Side-chain replacements in a nanobody against UPF0102 protein LBMAG06_06950

The target is UPF0102 protein LBMAG06_06950, from Actinomycetota.

Target sequence: MTAHERAVVRMARARWAEDLVASTYQRDGYEIIARNWHCREGELDIVAVLQEARVKTIVVVEVRARASNYFGSALESVTPAKQKKLRSAAKKFLAKQSINYSAVRFDVASVMGVKIEIVRDAF

Starting nanobody, numbered sequentially along the chain: QVQLVESGGGLVQAEGSLRLSCLVSGDTFGIGSVGWYRQAPGKQREFVARINVFGSTKYADSVRGRFTISKDNSKKTLYLQMGSLQPEDTAVYYCRLLYRRSYWGQGTQVTVSS

The two are predicted to dock like this:
Amino acid sequence: MTAHERAVVRMARARWAEDLVASTYQRDGYEIIARNWHCREGELDIVAVLQEARVKTIVVVEVRARASNYFGSALESVTPAKQKKLRSAAKKFLAKQSINYSAVRFDVASVMGVKIEIVRDAF
Amino acid sequence: QVQLVESGGGLVQAEGSLRLSCLVSGDTFGIGSVGWYRQAPGKQREFVARINVFGSTKYADSVRGRFTISKDNSKKTLYLQMGSLQPEDTAVYYCRLLYRRSYWGQGTQVTVSS
């Protein structure tokens, strides 16, 4: 398999994993408000909203494929530099929205086959 | 069934201190993110502080340096040490446990007089 062909397969696998994670959040009552949002500071895989009583939480979900099988392994693959980029991109995204919110939360989701493991409030 | 019971609220003068406690019943204390929110009359409930499952803390900018969040896993109790209190800190303070979704306590009133 060439380098180009490997990149295409990686992109398709990443999209499939993201779709699975988005569906999981929707089943849990979250509304997906953006996917694959990009700015100069970075990229946001999934942005979701959960309204609970008087608390509206914006949730940024970083999706990782082929994480190891122990709890928290997907978080270890999200470096401090990446975390900073995600925070900056989230600020840019929210500055462009007309949404009142109470908090911003960063989750990391790992997909291994059909299994999803989510570290909520990861950073 | 998860229940959260806050205590430690009250009336305090500006620049004073209070310590809030939250007793969490159930099996989820050690596997969820735990934190504090607050709500003043007529305002949205806002984030104050939390400890995630890895022990990492996060604070709202308005309370950083003045409030300290901590927990005791053996007592299933979450704490909020509040110092240098100002009238703007007056609110009902809610304990929150995040496990898939949030579970909330009934709240405890904190009133800071000038």

All structures and binding effects here come from computation and should not be taken as experimental findings.

The starting nanobody is the current lead. Its R50, in CDR2, packs against the target's D121, forms a salt bridge with it and hydrogen-bonds to the backbone of F123. Would an R50→K variant be expected to lose grip on the target? Yes, its predicted grip loosens sharply. The variant cannot be placed on the target with confidence. Lysine keeps the charge, so the site probably also needs arginine's reach and its broad, hydrogen-bonding guanidinium group.

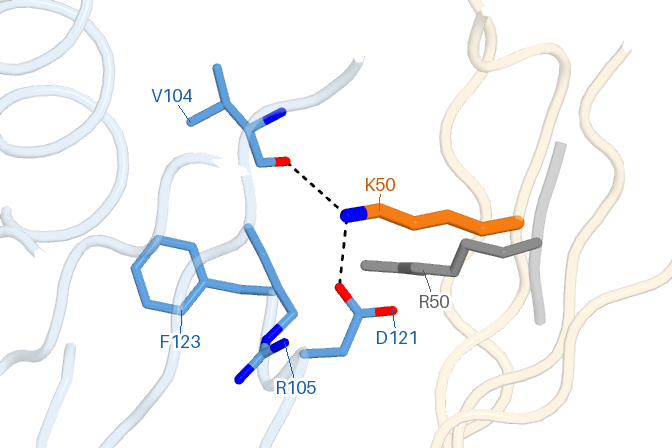
R50→K near the target's D121 and F123, with the old side chain in gray, the new one in orange and target residues in blue. Here and below, any dashes link polar atoms that lie close in one sampled model; some don't hold up in repeat predictions, and the text doesn't count them.

Also in CDR2, N52 hydrogen-bonds to the target's backbone at D121 and A122. Does N52→V enhance predicted binding? No, it greatly reduces it. No reliable bound arrangement emerges. Valine's side chain cannot form hydrogen bonds, which likely leaves this stretch of target backbone without its partner.

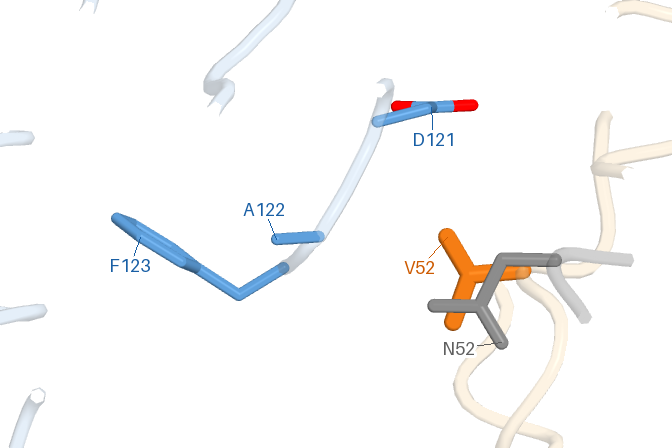
N52→V beside the target's D121, A122 and F123.

In CDR3, R100 forms a salt bridge with the target's D28, makes a backbone hydrogen bond to Y30 and lies against R120 despite their like charges. Is predicted binding gained or reduced with R100→K? Neither; it is about unchanged, and the current lead stays. Lysine keeps only the packing on R120, while the binder's V53 and F54 lose contact with the target's F71 and G72, respectively. A long, positive side chain seems sufficient here, even without the salt bridge.

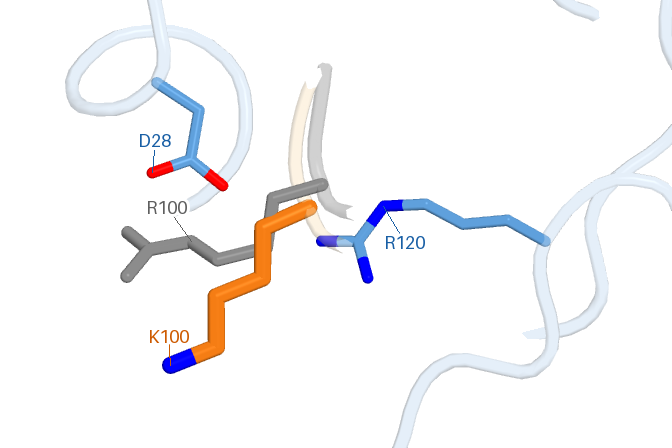
R100→K with the target's D28 and R120.

The binder's K58, in CDR2, sits near another positive charge, the target's R87. Following K58→W, how does the binder compare with the current lead? It is predicted to bind worse. Tryptophan removes the charge pairing and packs on the target's A122 and F123, but the binder's F54 loses touch with G72. The bulky ring may disturb how CDR2 sits, outweighing its new contacts.

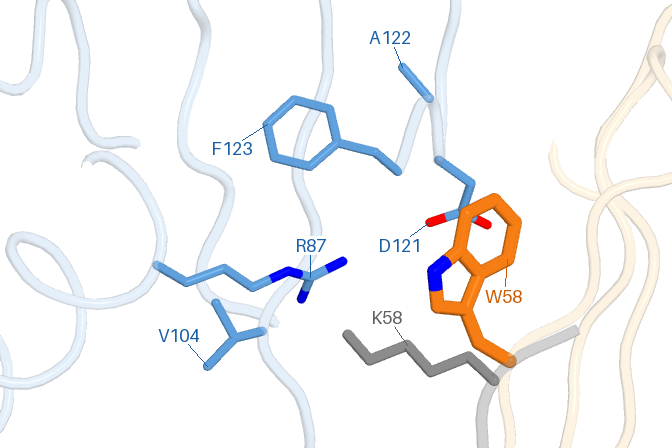
K58→W among the target's R87, A122 and F123.

R101, in CDR3, rests on the target's L50. True or false: R101→K would cost the binder some of its predicted binding. False; binding is retained at about the same modelled level, and the replacement is not kept. Lysine only grazes the target's E52, and the binder's K58 is no longer close to R87. Arginine's contact with L50 appears to contribute little.

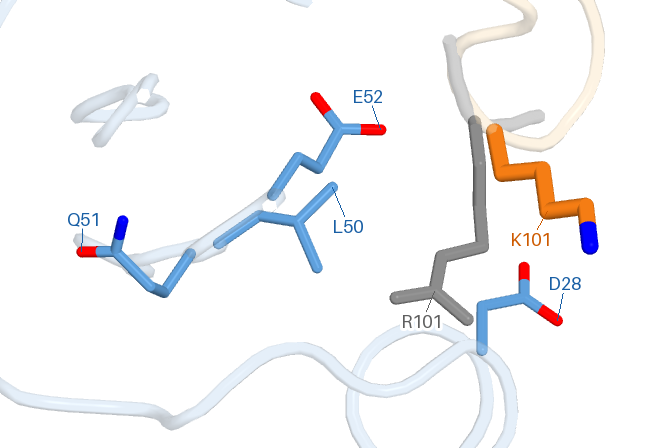
R101→K near the target's L50, Q51 and E52.

Back at the binder's R100, the contacts at stake are with the target's D28, Y30 and R120. Is predicted binding preserved in the R100→L variant? No, it is reduced. Leucine makes only glancing contact with Y30 and R120. Since lysine is tolerated, the likely shortcoming is that leucine is shorter and offers no positive charge to the area around D28.

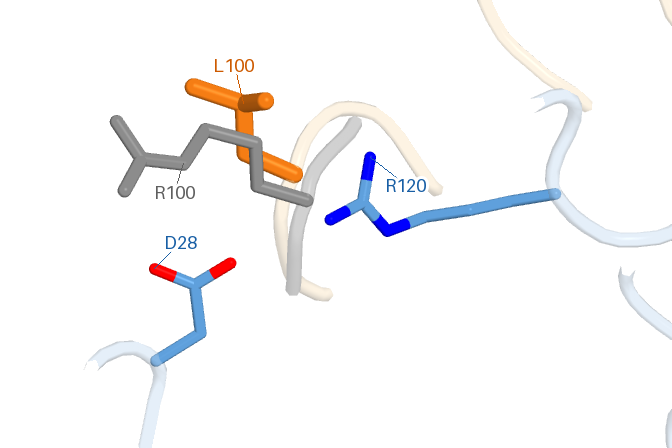
R100→L with the target's D28 and R120.

The current lead still has K58 close to the target's R87. If the K58→Y variant were made, would it lose grip in the model? Yes, its predicted grip loosens drastically. Its position on the target becomes uncertain, so no contacts can explain the size of the drop. With both aromatic replacements faring poorly, this spot seems to suit a slender, flexible side chain better than a ring.

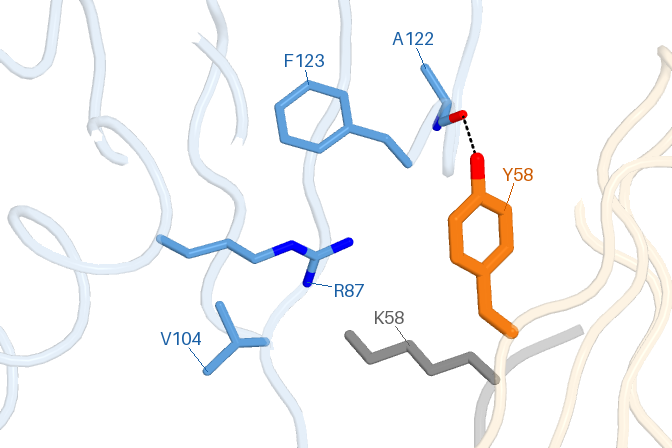
K58→Y near the target's R87, V104, A122 and F123.

The binder's R100 lies between opposite charges, pairing with the target's D28 and packing on R120. Does R100→E enhance computed binding? No, it reduces it. Glutamate hardly reaches R120 and forms no salt bridge with it, and the binder's K58 is again no longer near R87. Repulsion from D28 may contribute, but leucine's result suggests that losing the long, positive side chain is costly in itself.

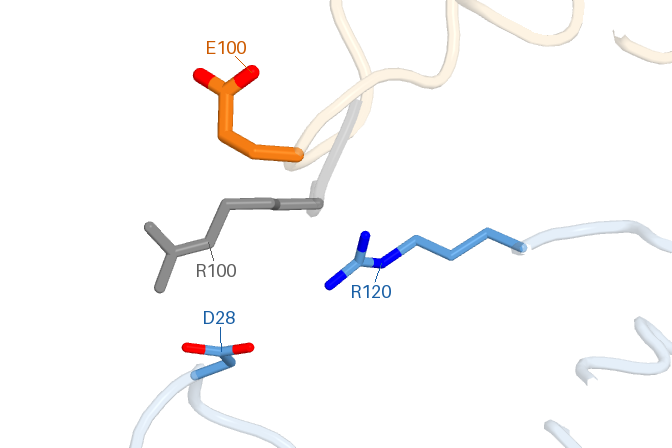
R100→E with the target's D28 and R120.

R96, at the start of CDR3, just brushes the target's D121. Is modelled binding gained or reduced with R96→L? Neither; it is essentially unchanged, and the current lead stands. Leucine has no lasting contact with the target. The binder's R100 loses its bond to Y30 and its packing on R120, and its S102 loses a backbone hydrogen bond to E52. Arginine seems dispensable at 96, though the contacts do not explain why these other losses cost so little.

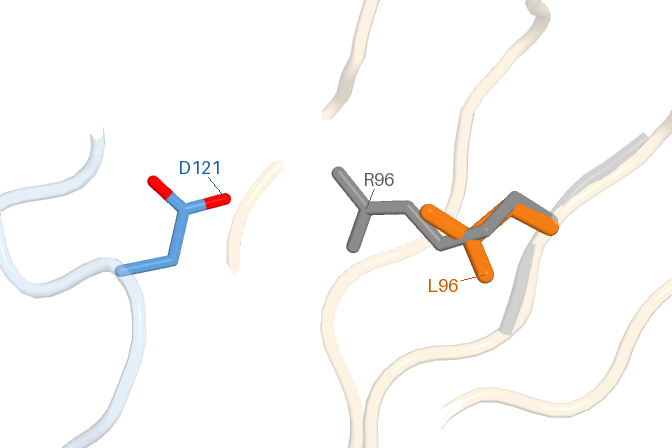
R96→L near the target's D121.

In CDR2, V53 packs against the target's F71. Following V53→N, how does the binder compare with the current lead? It binds worse in the prediction. Asparagine only skims the target's V119, and the neighboring binder residue F54 loses its packing on F71 and G72. The cost may come from unsettling F54 on this hydrophobic patch as much as from losing valine's own contact.

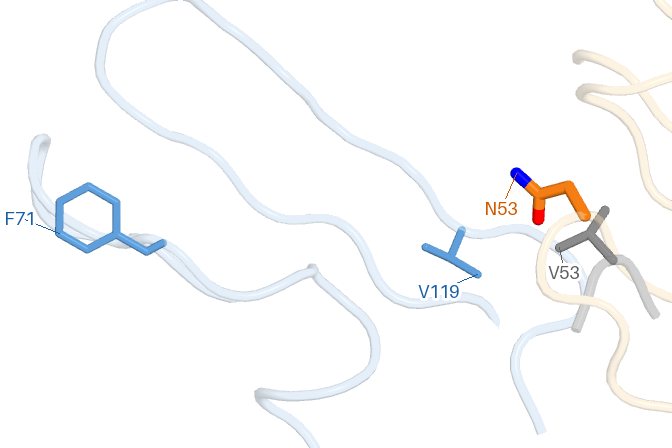
V53→N with the target's F71 and V119.

Y99, in CDR3, makes no persistent contact with the target. True or false: Y99→R would cost the binder some of its predicted binding. False; it is predicted to gain binding, and this variant becomes the current lead. R99 makes a backbone hydrogen bond to the target's R120, and the binder's R100 now packs on D28. Meanwhile V53 loses its packing on F71, and F54 on both F71 and G72. The gain may reflect a better-seated CDR3 more than any contact by the new side chain.

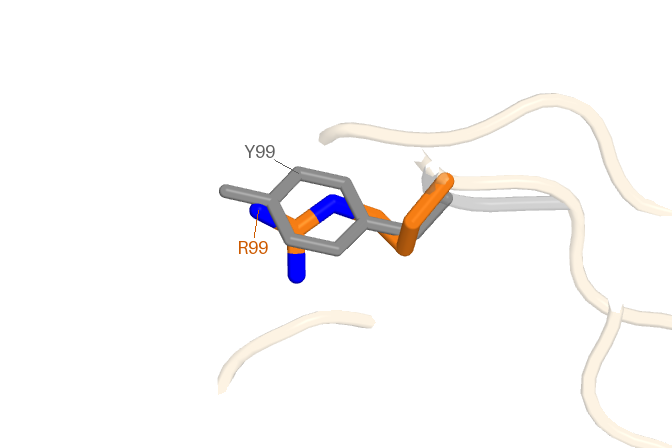
Y99→R, with no target residue close enough to be drawn.

In the current lead, which now carries R99, the CDR3 residue L98 packs on the target's R105. Is binding preserved in the modelled L98→V variant? No, predicted binding is reduced. Valine packs on both R105 and R120, and the binder's R96 gains a hydrogen bond to the target's T57 but also comes near the like charge of R105. That repulsion, or a poorer fit of the shorter, branched side chain, could explain the loss despite the added contacts.

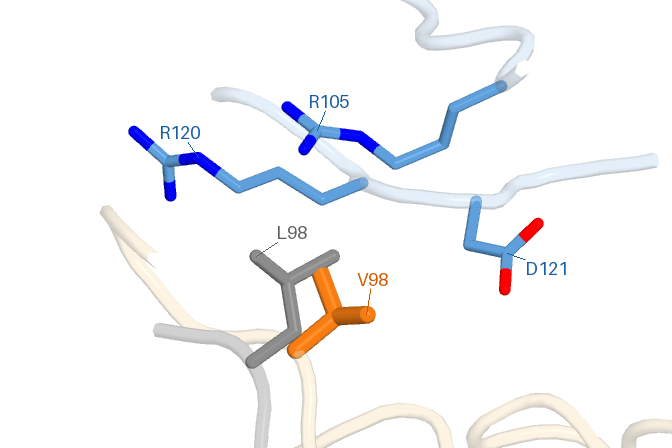
L98→V with the target's R105, R120 and D121.

The binder's R50 still holds the target's D121 by packing and a salt bridge, and bonds to the backbone of F123. If the R50→G variant were made, would it be expected to lose grip? Yes, its predicted grip loosens severely. The model finds no dependable way to dock it. Glycine removes the side chain altogether, and together with the lysine result this points to arginine as an anchor of the interface.

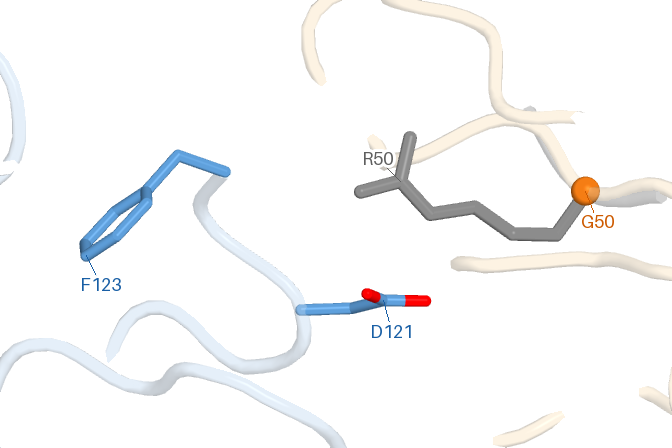
R50→G near the target's D121 and F123, with the variant laid onto the earlier design's pose.

The binder's R96 remains in only faint contact with the target's D121. Does R96→Y enhance predicted binding? Yes, it enhances it, and the variant, carrying Y96 and R99, becomes the current lead. Tyrosine has no consistent target contact, and R99 loses its backbone bond to the target's R120, so the contacts do not account for the gain. The ring might help support CDR3. Leucine brought no gain here, although it was tried before Y99→R.

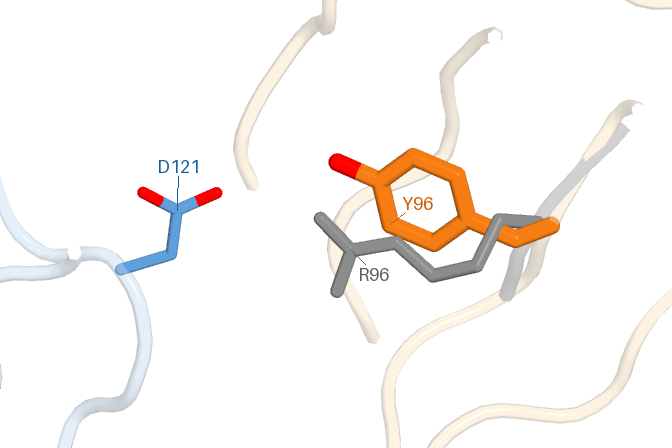
R96→Y near the target's D121.

By now the binder's V53 only grazes the target's F71. Is predicted binding gained or reduced with V53→D? Neither; it is about unchanged, and the replacement is not carried forward. Aspartate makes no stable target contact, and the binder's N52 stops packing on D121. Asparagine hurt when valine still packed on F71, so a polar residue may be tolerated now because little of that contact is left to lose.

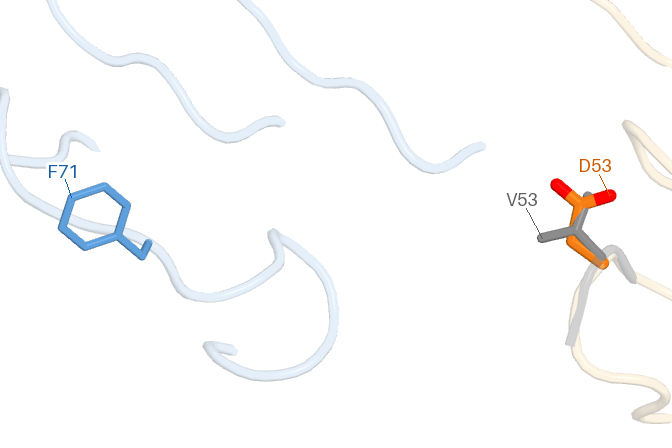
V53→D near the target's F71.

The binder's N52 packs on the target's D121 and hydrogen-bonds to the backbone of D121 and A122. Following N52→R, how does the binder compare with the current lead? It is predicted to bind far worse. Arginine forms a salt bridge with D121 and packs on D121, A122 and F123, but the nanobody sits differently and the backbone bonds are gone. As with valine, the result suggests that this site depends on asparagine's compact amide.

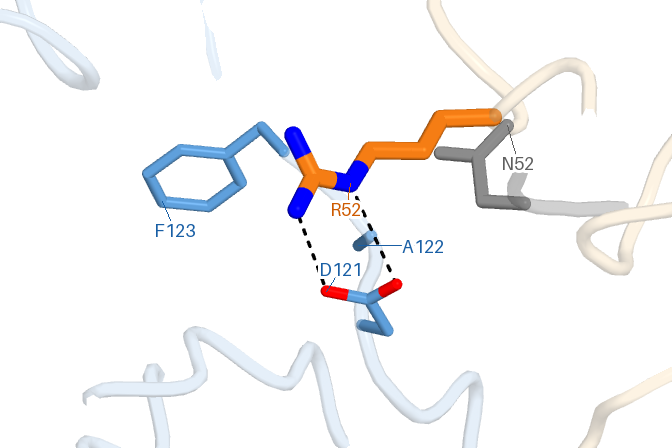
N52→R beside the target's D121, A122 and F123.

R101 continues to rest on the target's L50, now in a binder with Y96 and R99. True or false: R101→K would cost this binder some of its predicted binding. False; binding is expected to be retained at about the same level, and the current lead stays. This time lysine also packs on L50. Either long, positive side chain appears to serve.

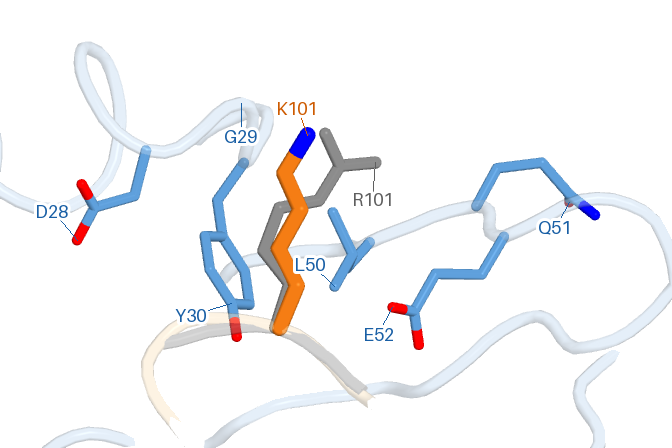
R101→K near the target's Y30, L50 and E52.

The best design overall carries R96→Y + Y99→R. It is predicted to bind better than the starting nanobody, and its interface is modelled with confidence.

Final sequence: QVQLVESGGGLVQAEGSLRLSCLVSGDTFGIGSVGWYRQAPGKQREFVARINVFGSTKYADSVRGRFTISKDNSKKTLYLQMGSLQPEDTAVYYCYLLRRRSYWGQGTQVTVSS

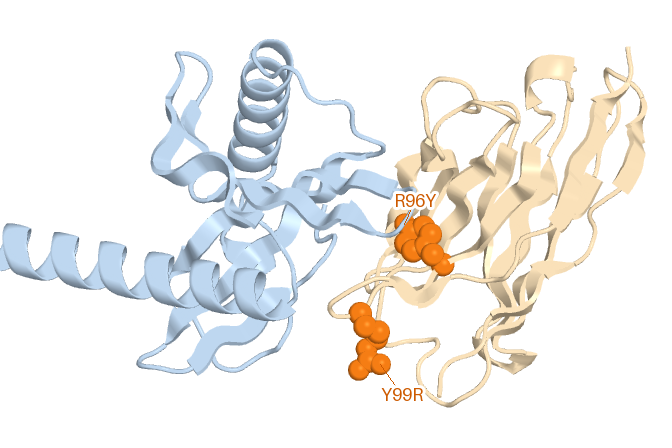
The final complex, with the target in pale blue, the binder in pale orange and the side chains that differ from the start as orange spheres.

Above all, the predictions favor a precise polar fit to the target's D121 and A122: arginine at binder position 50 for the salt bridge, and asparagine at 52 for the backbone hydrogen bonds. The binder's S33 also bonds to D121. Further contacts in the final model, untested by replacement, are the binder's F54 on the target's F71, L75 and V119, its S102 bonding to E52, and its framework residues Y37, R45 and W104 around V55.

In CDR3, the predictions favor leucine at 98 against the target's R105, a long, positive side chain at 100 near the target's D28 and R120, and either arginine or lysine at 101. They also favor Y96 and R99, although neither holds the target directly in the final model. Lysine suits binder position 58, where it ends up bonding to the backbone of the target's V104.

The changes they disfavor are replacing R50 or N52, an aromatic ring at 58, valine at 98, leucine or glutamate at 100, and asparagine at 53 while valine there packs on the target's F71. On this target, new contacts alone are a poor guide to predicted binding.